Fitting a minibinder to a bacterial uracil-DNA glycosylase

A tyrosine near the end of a bacterial type-4 uracil-DNA glycosylase offers a binder both an aromatic ring and a hydroxyl group. Around it lie an arginine, a phenylalanine and the chain's hydrophobic tail. A prediction model supplies every structure and outcome here, and nothing is measured.

The target: MSKSDLSQPNISEQLCNCLEPCSKVVVGRGNPSAHLMLVGEAPGAKEELLGKPFVGRSGKVLDNLLEVVGIDHQKDIYICNVMKSRPPNNRRPTRAEIAKHLPWLVHQIKLVKPFVIVLAGATALETFLEIKTKITVLRGTWQNWRGIAVMPIFHPSYLLRNPSNAKGSPLELTRSDLFEVRKRMETYQIL

The starting 85-residue minibinder: NKSAKELVKIFMEKGPGAVDKVDFSIEEYEAIEEELKKQAKERMKELEKNGKAEYLLQVRNQFADVYQAVSKAKEKKKEKEKAAQ

Backbone model:
């Protein structure tokens, strides 16, 4: 898998064959040459249809948050999910399903070579950090995974269900978390 | 009474949480920031010269953790001084 493969919507018969049944594979979007990567949970129906992650309603929430903090979703970030195909009925993926998809996620990380990974939601957090501490405790705090800086945030679907923008709201907290990521990316340019 | 070099050594050893335990002047925060930039560049050049590029990301993140803590503390100090006017 080359870097150019990370952006193509119809990659890869190999992923489809590995991920039985024949579900439409959703690899990623954005810029695989960016040093910032975001990992969510799984494709939904719209993502499966369009072959791109985060293109439904929660994806629009994510793109708006990135824009507000000054992260260009087409130039500054590579976006993907733990799962490369849609689980039945949009249910949370099982550990066995995650394990089957994880080697592809690891290959994406090796190709992108991110300085920072944003983990959107509990599934992504649990996949990377293998700890029982809840997303509500860890969000907004810098973590480390194999030398890569990691920032857990609320999943955009949670923000869609909780749309208040008041101080302390999930939306305001997530905006703050992403602003810290923006500042970290600027810090790397200064150092 | 500690120099920026000594303070950076302490913060790199103890982590970014140590930054908030001491209140510095804006000028002192700026001196610490400049020393962090200097040491980060020197350390990364050393790693590259010695064929240790596998450690670059970890070292970069260690310096970034401390730099962001210092920068954040400096901005809080600026806001506090502005509010006192």
């Amino acid at each position: 898998m080359s870097k150019s493969d990370l952006s193509q919507p119809n990659i890869s018969e190999q992923l489809c064959n590995c991920l039985e049944p024949c579900s439409k594979v959703v690899v990623g979007r954005g810029n695989p040459s960016a040093h910032l990567m975001l990992v969510g949970e799984a494709p939904g129906a719209k993502e499966e249809l369009l072959g791109k992650p985060f293109v439904g309603r929660s994806g629009k929430v994510l793109d708006n948050l990135l824009e507000v903090v000054g992260i260009d979703h087409q130039k500054d970030i590579y976006i993907c999910n733990v799962m490369k195909s849609r689980p039945p009925n949009n249910r949370r993926p099982t550990r066995a399903e995650i394990a089957k998809h994880l080697p592809w996620l690891v290959h994406q990380i090796k190709l992108v070579k991110p300085f920072v990974i944003v983990l959107a939601g509990a599934t992504a957090l649990e996949t990377f950090l293998e700890i029982k501490t809840k997303i509500t405790v860890l969000r907004g705090t810098w973590q480390n995974w194999r030398g890569i800086a990691v920032m857990p945030i609320f999943h955009p679907s949670y923000l869609l269900r909780n749309p208040s923008n008041a101080k302390g709201s999930p939306l305001e907290l997530t905006r703050s978390d992403l602003f810290e990521v923006r500042k970290r990316m600027e810090t790397y340019q200064i150092l | 009474n500690k120099s920026a070099k000594e303070l950076v050594k302490i913060f790199m050893e103890k982590g970014p949480g140590a930054v908030d335990k001491v209140d510095f002047s804006i000028e002192e925060y700026e001196a610490i920031e400049e020393e962090l930039k200097k040491q980060a560049k020197e350390r990364m050049k050393e790693l590259e010269k010695n064929g240790k590029a596998e450690y670059l990301l970890q070292v970069r993140n260690q310096f970034a953790d401390v730099y962001q803590a210092v920068s954040k503390a400096k901005e809080k100090k600026k806001e506090k001084e502005k509010a006192a006017q």

The binder's fourth helix lies against that tyrosine, Tyr188, while its third reaches the tail, Ile190 and Leu191. Mutations are always in the binder, and residues numbered above 100 are always the target's. Each candidate is built from the running best and compared with it.

What happens with arginine in place of Gln58, leucine in place of Phe63, phenylalanine in place of Ala64 and methionine in place of Tyr67? Gln58 grazes Gly147, Phe63 grazes Leu191, Ala64 sits against Arg184 and Tyr188, and Tyr67 covers Thr187 and Leu191. The candidate scores far below the start, with no reliable placement. Crowding at 64 is one possible cause.

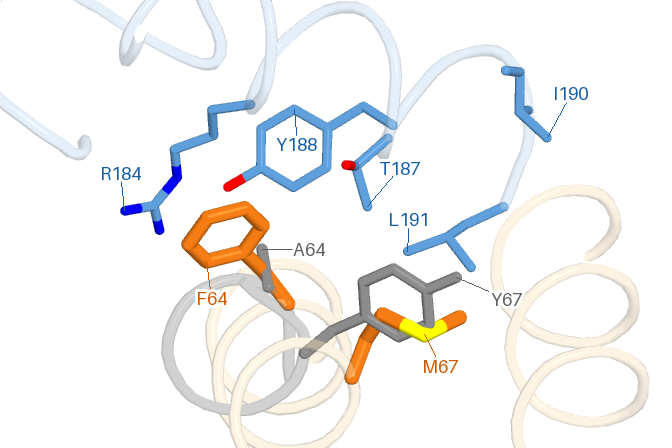
Phenylalanine in place of Ala64 and methionine in place of Tyr67 near Arg184, Thr187 and Tyr188, with old side chains gray, new ones orange and target residues blue. Dashes in these pictures mark polar contacts in a single prediction; the description keeps to bonds found in a majority of the models.

Does lysine in place of Glu42, a third-helix residue with no lasting target contact, matter? The ranking is essentially unchanged, and the mutation is not kept. Lysine finds no partner either, which probably explains the indifference to charge.

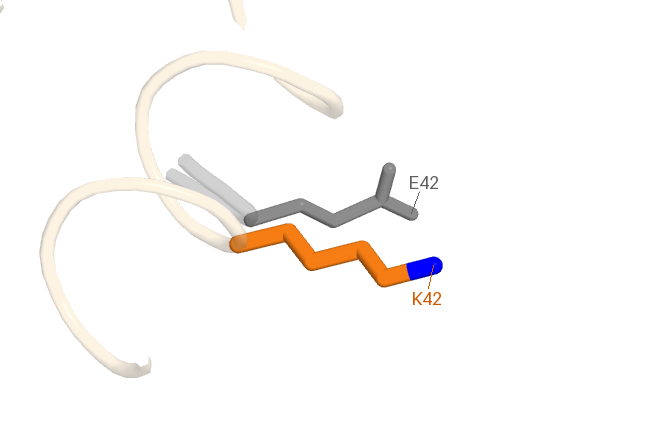
Lysine in place of Glu42, with no target residue close enough to draw.

How about methionine in place of Phe63, which only brushes Leu191? This ranks lower. Methionine brushes the same residue, but the binder's Asn61 stops packing against Tyr188. The ring may help brace the fourth helix.

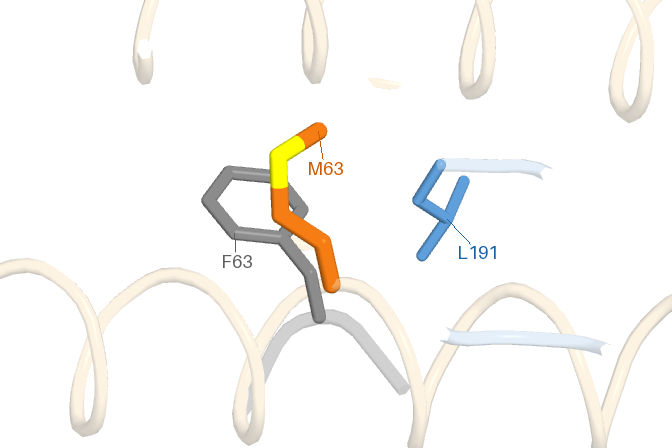
Methionine in place of Phe63, beside Leu191.

What about leucine in place of Arg60, which rests on Phe115 and Tyr188? The candidate ranks far lower, and the model cannot place it confidently. Leucine would seem suited to two aromatic rings, so the contacts leave this unexplained.

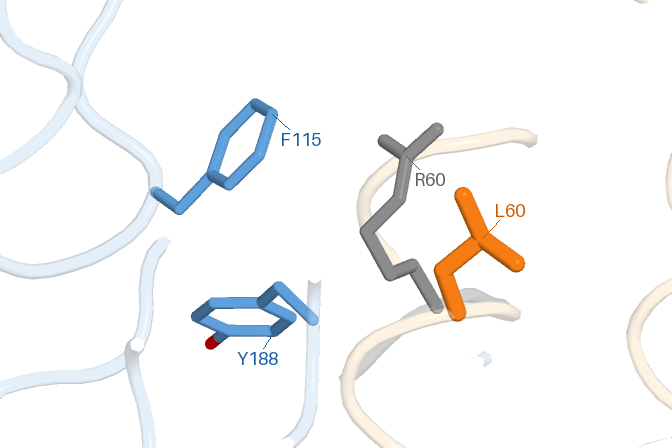
Leucine in place of Arg60 near Phe115 and Tyr188, laid onto the earlier pose.

How does the binder take aspartate in place of Gln58, tyrosine in place of Phe63, leucine in place of Ala64 and glutamate in place of Asp65? The first three touch Gly147, Leu191 and the Arg184/Tyr188 pair respectively, and Asp65 forms a salt bridge with Arg184. It scores far below the running best, without a dependable pose. Glutamate keeps the charge, so altered shape may be involved.

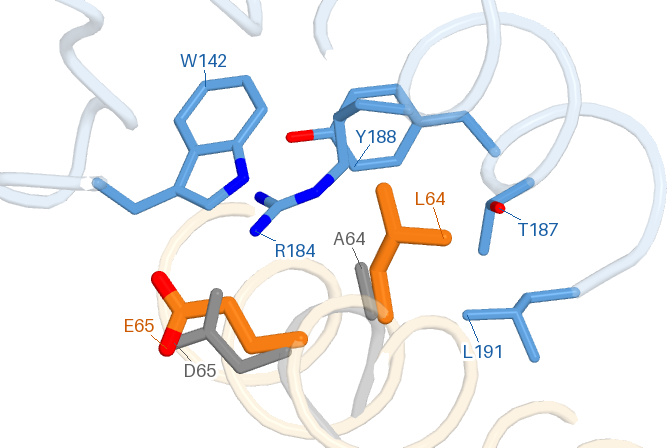
Leucine in place of Ala64 and glutamate in place of Asp65 near Arg184 and Tyr188, laid onto the earlier pose.

What do lysine in place of Ala40 and leucine in place of Phe63 do? Ala40 nestles against Leu191, which Phe63 skims. The pair ranks far lower and has no settled position. A charge beside the hydrophobic tail, the missing ring or both could be responsible.

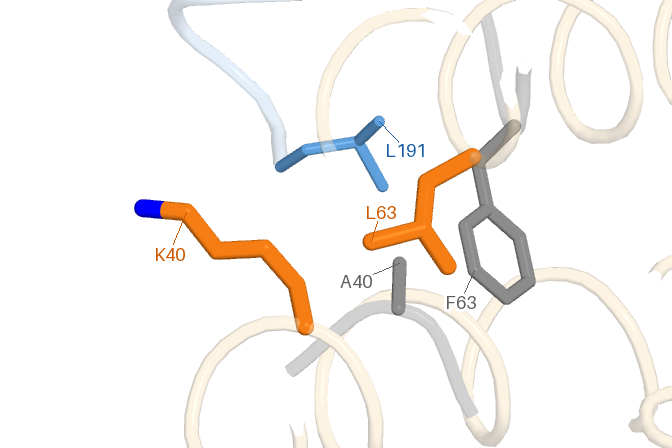
Lysine in place of Ala40 and leucine in place of Phe63, around Leu191.

What follows from arginine in place of Ala64, histidine in place of Asp65, lysine in place of Tyr67 and leucine in place of Lys72? The old residues cover Arg184, Thr187, Tyr188 and Leu191, with Lys72 salt-bridged to Glu180. The result scores far below the start, its placement uncertain. Removing both salt bridges while adding positive charge near Arg184 plausibly hurts.

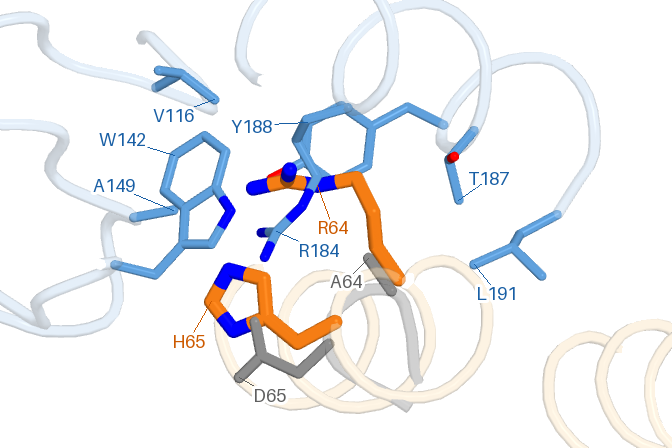
Arginine in place of Ala64 and histidine in place of Asp65 near Arg184 and Tyr188, laid onto the earlier pose.

How about lysine in place of Glu34, methionine in place of Gln58, leucine in place of Arg60 and phenylalanine in place of Tyr67? Glu34 has no regular partner, Gln58 skims Gly147, Arg60 meets Phe115 and Tyr188, and Tyr67 meets Thr187 and Leu191. This ranks far lower, with no convincing pose. Leucine at 60 has already done that alone, so the others are hard to judge.

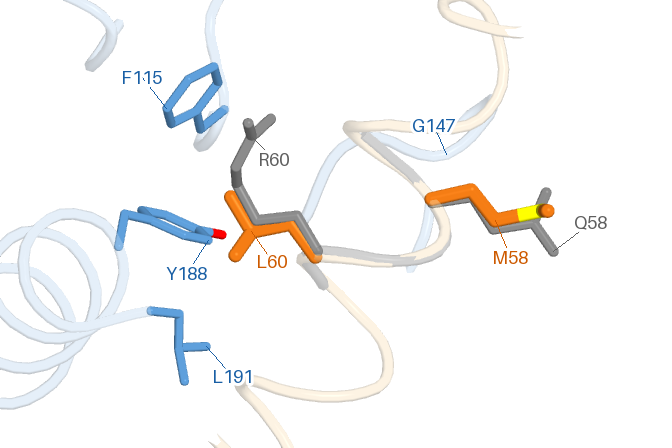
Leucine in place of Arg60 and methionine in place of Gln58 near Phe115, Gly147 and Tyr188, laid onto the earlier pose.

What comes of phenylalanine in place of Leu36, tryptophan in place of Ala40, valine in place of Leu57 and histidine in place of Asn61? Leu36 and Ala40 flank Leu191, and Leu57 lies on Phe115, Gly147 and Ile148. Asn61 hydrogen-bonds to Arg184, Tyr188 and the Gly147 backbone. The candidate scores far below the running best and cannot be placed reliably. Disturbed hydrogen bonds and bulk near the tail are both suspects.

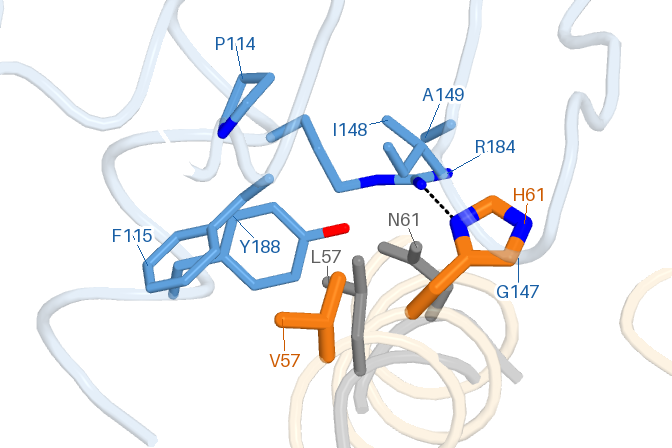
Histidine in place of Asn61 and valine in place of Leu57, near Phe115, Gly147 and Tyr188.

What about phenylalanine in place of Val22, in a loop with no steady target contact, and arginine in place of Lys37, which leans on Ile190? The pair ranks higher and becomes the running best. Phe22 gains no partner and Arg37 lightly touches Ile190 and Leu191, while the binder's Tyr67 now reaches Ile190. Closer packing around the tail may help, though neither mutation can claim the credit alone.

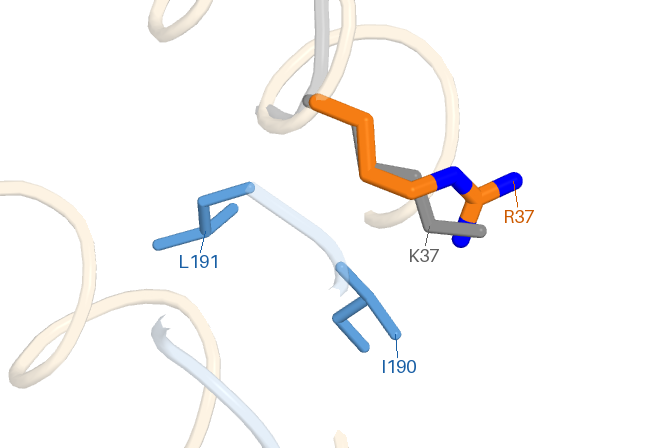
Arginine in place of Lys37, beside Ile190 and Leu191.

Does isoleucine in place of Leu57, its isomer, matter against Phe115, Gly147 and Ile148? It scores far above the running best and is carried forward. Ile57 keeps Phe115 and Ile148 and adds Lys113 and Pro114. The binder's Gln58 settles against Gly147, and Asn61 gains a hydrogen bond to the Phe115 backbone. Branching nearer the backbone, with no loss of size, seems to seat the helix better against this loop.

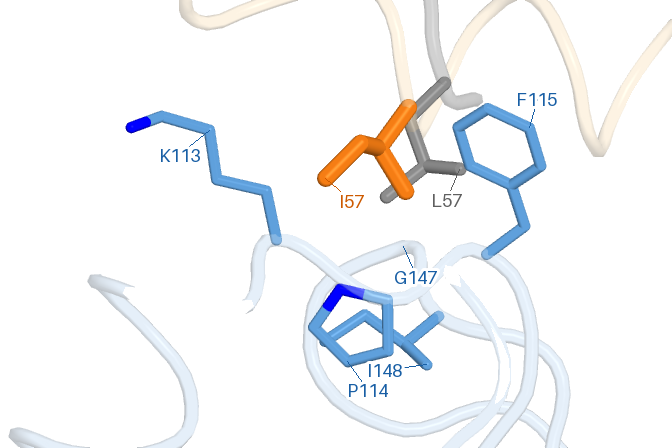
Isoleucine in place of Leu57, among Lys113, Pro114, Phe115 and Ile148.

What happens with tyrosine in place of Arg37, now resting on Ile190, and serine in place of Ile57, on the Phe115 loop? The candidate ranks far lower, with no trustworthy pose. Small, polar serine probably leaves that patch uncovered, though tyrosine may contribute.

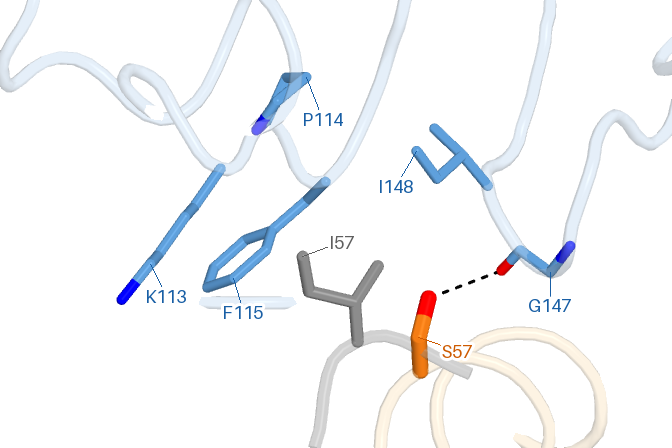
Serine in place of Ile57, near Pro114, Phe115 and Ile148.

How do serine in place of Leu36, leucine in place of Arg37, valine in place of Lys41 and phenylalanine in place of Asn61 fare? The first three line the tail, and Asn61 links Phe115, Gly147, Arg184 and Tyr188. Together they score far below the running best, leaving the placement unresolved. Phenylalanine cannot make asparagine's side-chain hydrogen bonds, a likely part of the loss.

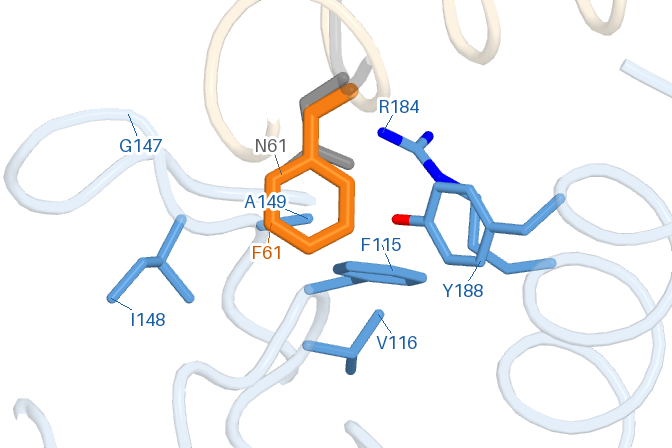
Phenylalanine in place of Asn61 near Phe115, Gly147, Arg184 and Tyr188, laid onto the earlier pose.

What about valine in place of Ile57, tyrosine in place of Phe63, leucine in place of Ala64 and glutamate in place of Lys72? Ile57 covers the Phe115 loop, Phe63 brushes Leu191, Ala64 meets Arg184 and Tyr188, and Lys72 currently has no steady partner. This ranks far lower. Val57 gives up Lys113 and Pro114. Leu64 adds Thr187 and Leu191, and Arg60 hydrogen-bonds to the Tyr188 backbone, but Asn61 stops packing on Tyr188 and Lys41 leaves Leu191. A shorter 57 and bulkier 64 may shift the helix.

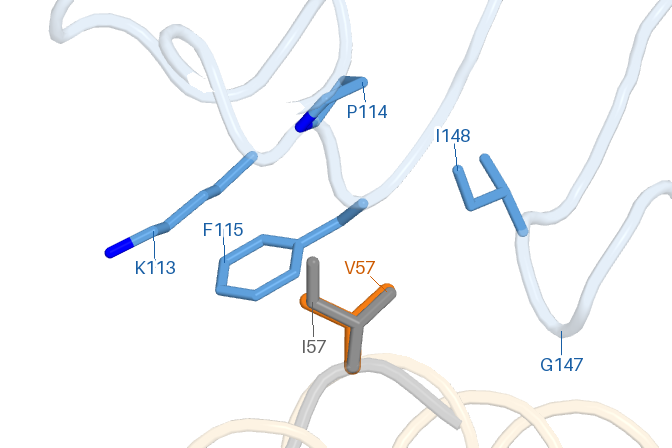
Valine in place of Ile57, near Lys113, Pro114, Phe115 and Ile148.

What do leucine in place of Met12, lysine in place of Leu56, leucine in place of Arg60 and methionine in place of Gln68 do? The first two lack steady target contacts, Arg60 lies on Phe115 and Tyr188, and Gln68 touches Thr187 and hydrogen-bonds to Arg184. The candidate scores above the running best and replaces it. Leu60 spans Phe115, Tyr188 and Leu191, and Met68 lies along Lys183, Arg184 and Thr187, although Ile57 loses Ile148 and Ala64 loses Arg184. Broader hydrophobic packing may explain the gain. Since leucine at 60 did badly earlier, its effect apparently depends on the surrounding sequence.

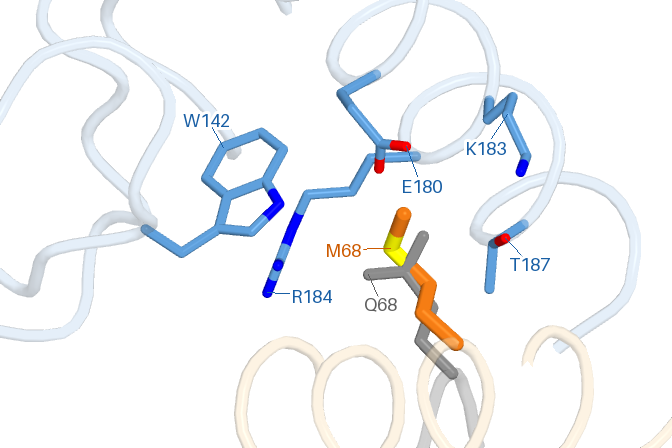
Methionine in place of Gln68, near Lys183, Arg184 and Thr187.

Does methionine in place of Leu36, at the fringe of Leu191, make a difference? It ranks about level, so leucine stays. Methionine makes the same glancing contact, presumably too marginal to matter.

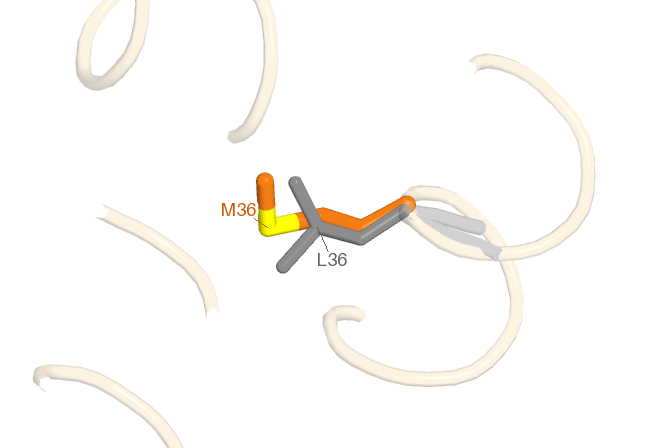
Methionine in place of Leu36, with no target residue close enough to draw.

What about glutamate in place of Asn61, the hydrogen-bonding hub, and glutamine in place of Met68, which lies along Lys183, Arg184 and Thr187? The pair ranks lower, and the binder moves elsewhere. Glu61 meets the target's Lys46 and forms a salt bridge with the target's Arg57, while Gln68 touches the target's Ala45. Earlier designs hold the original site with glutamine at 68, so glutamate, which lacks asparagine's hydrogen-bond donor, is the likelier cause.

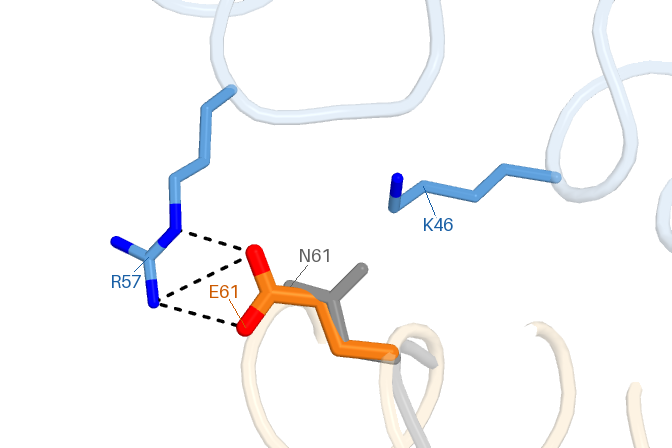
Glutamate in place of Asn61 near the target's Lys46 and Arg57, with the old binder laid onto the new pose.

The overall best carries Leu12, Phe22, Arg37, Lys56, Ile57, Leu60 and Met68. It ranks far higher than the start, with a confidently predicted interface.

Its sequence: NKSAKELVKIFLEKGPGAVDKFDFSIEEYEAIEEELRKQAKERMKELEKNGKAEYKIQVLNQFADVYMAVSKAKEKKKEKEKAAQ

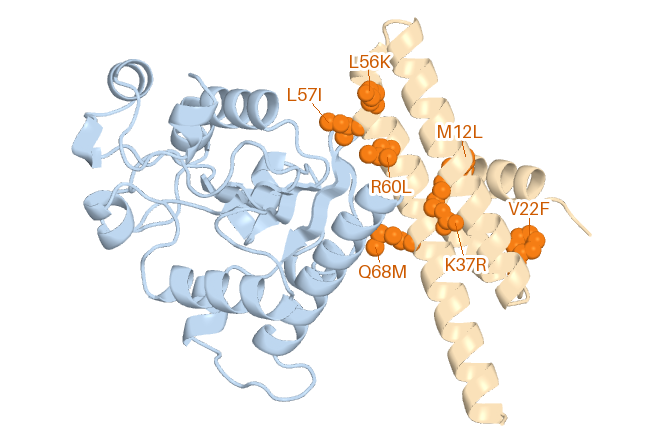
The final complex, with the target pale blue, the binder pale orange and side chains that differ from the start as orange spheres.

The predictions favor asparagine at binder position 61, hydrogen-bonding to Arg184, Tyr188 and the backbones of Phe115 and Gly147. They favor isoleucine at 57 against the Phe115 loop, the clearest single gain. Leu60 over the aromatic rings and Met68 along the target helix do well as part of a group. Asp65 and Lys72 supply charges opposite Arg184 and Glu180, while Arg37, Ala40, Lys41 and Tyr67 enclose the tail.

They argue against replacing Asn61, trading Phe63 for methionine or putting leucine at 60 in the otherwise unchanged start. Smaller residues at 57 and bulkier ones at 40 or 64 also look best avoided, though that evidence comes only from combined mutations.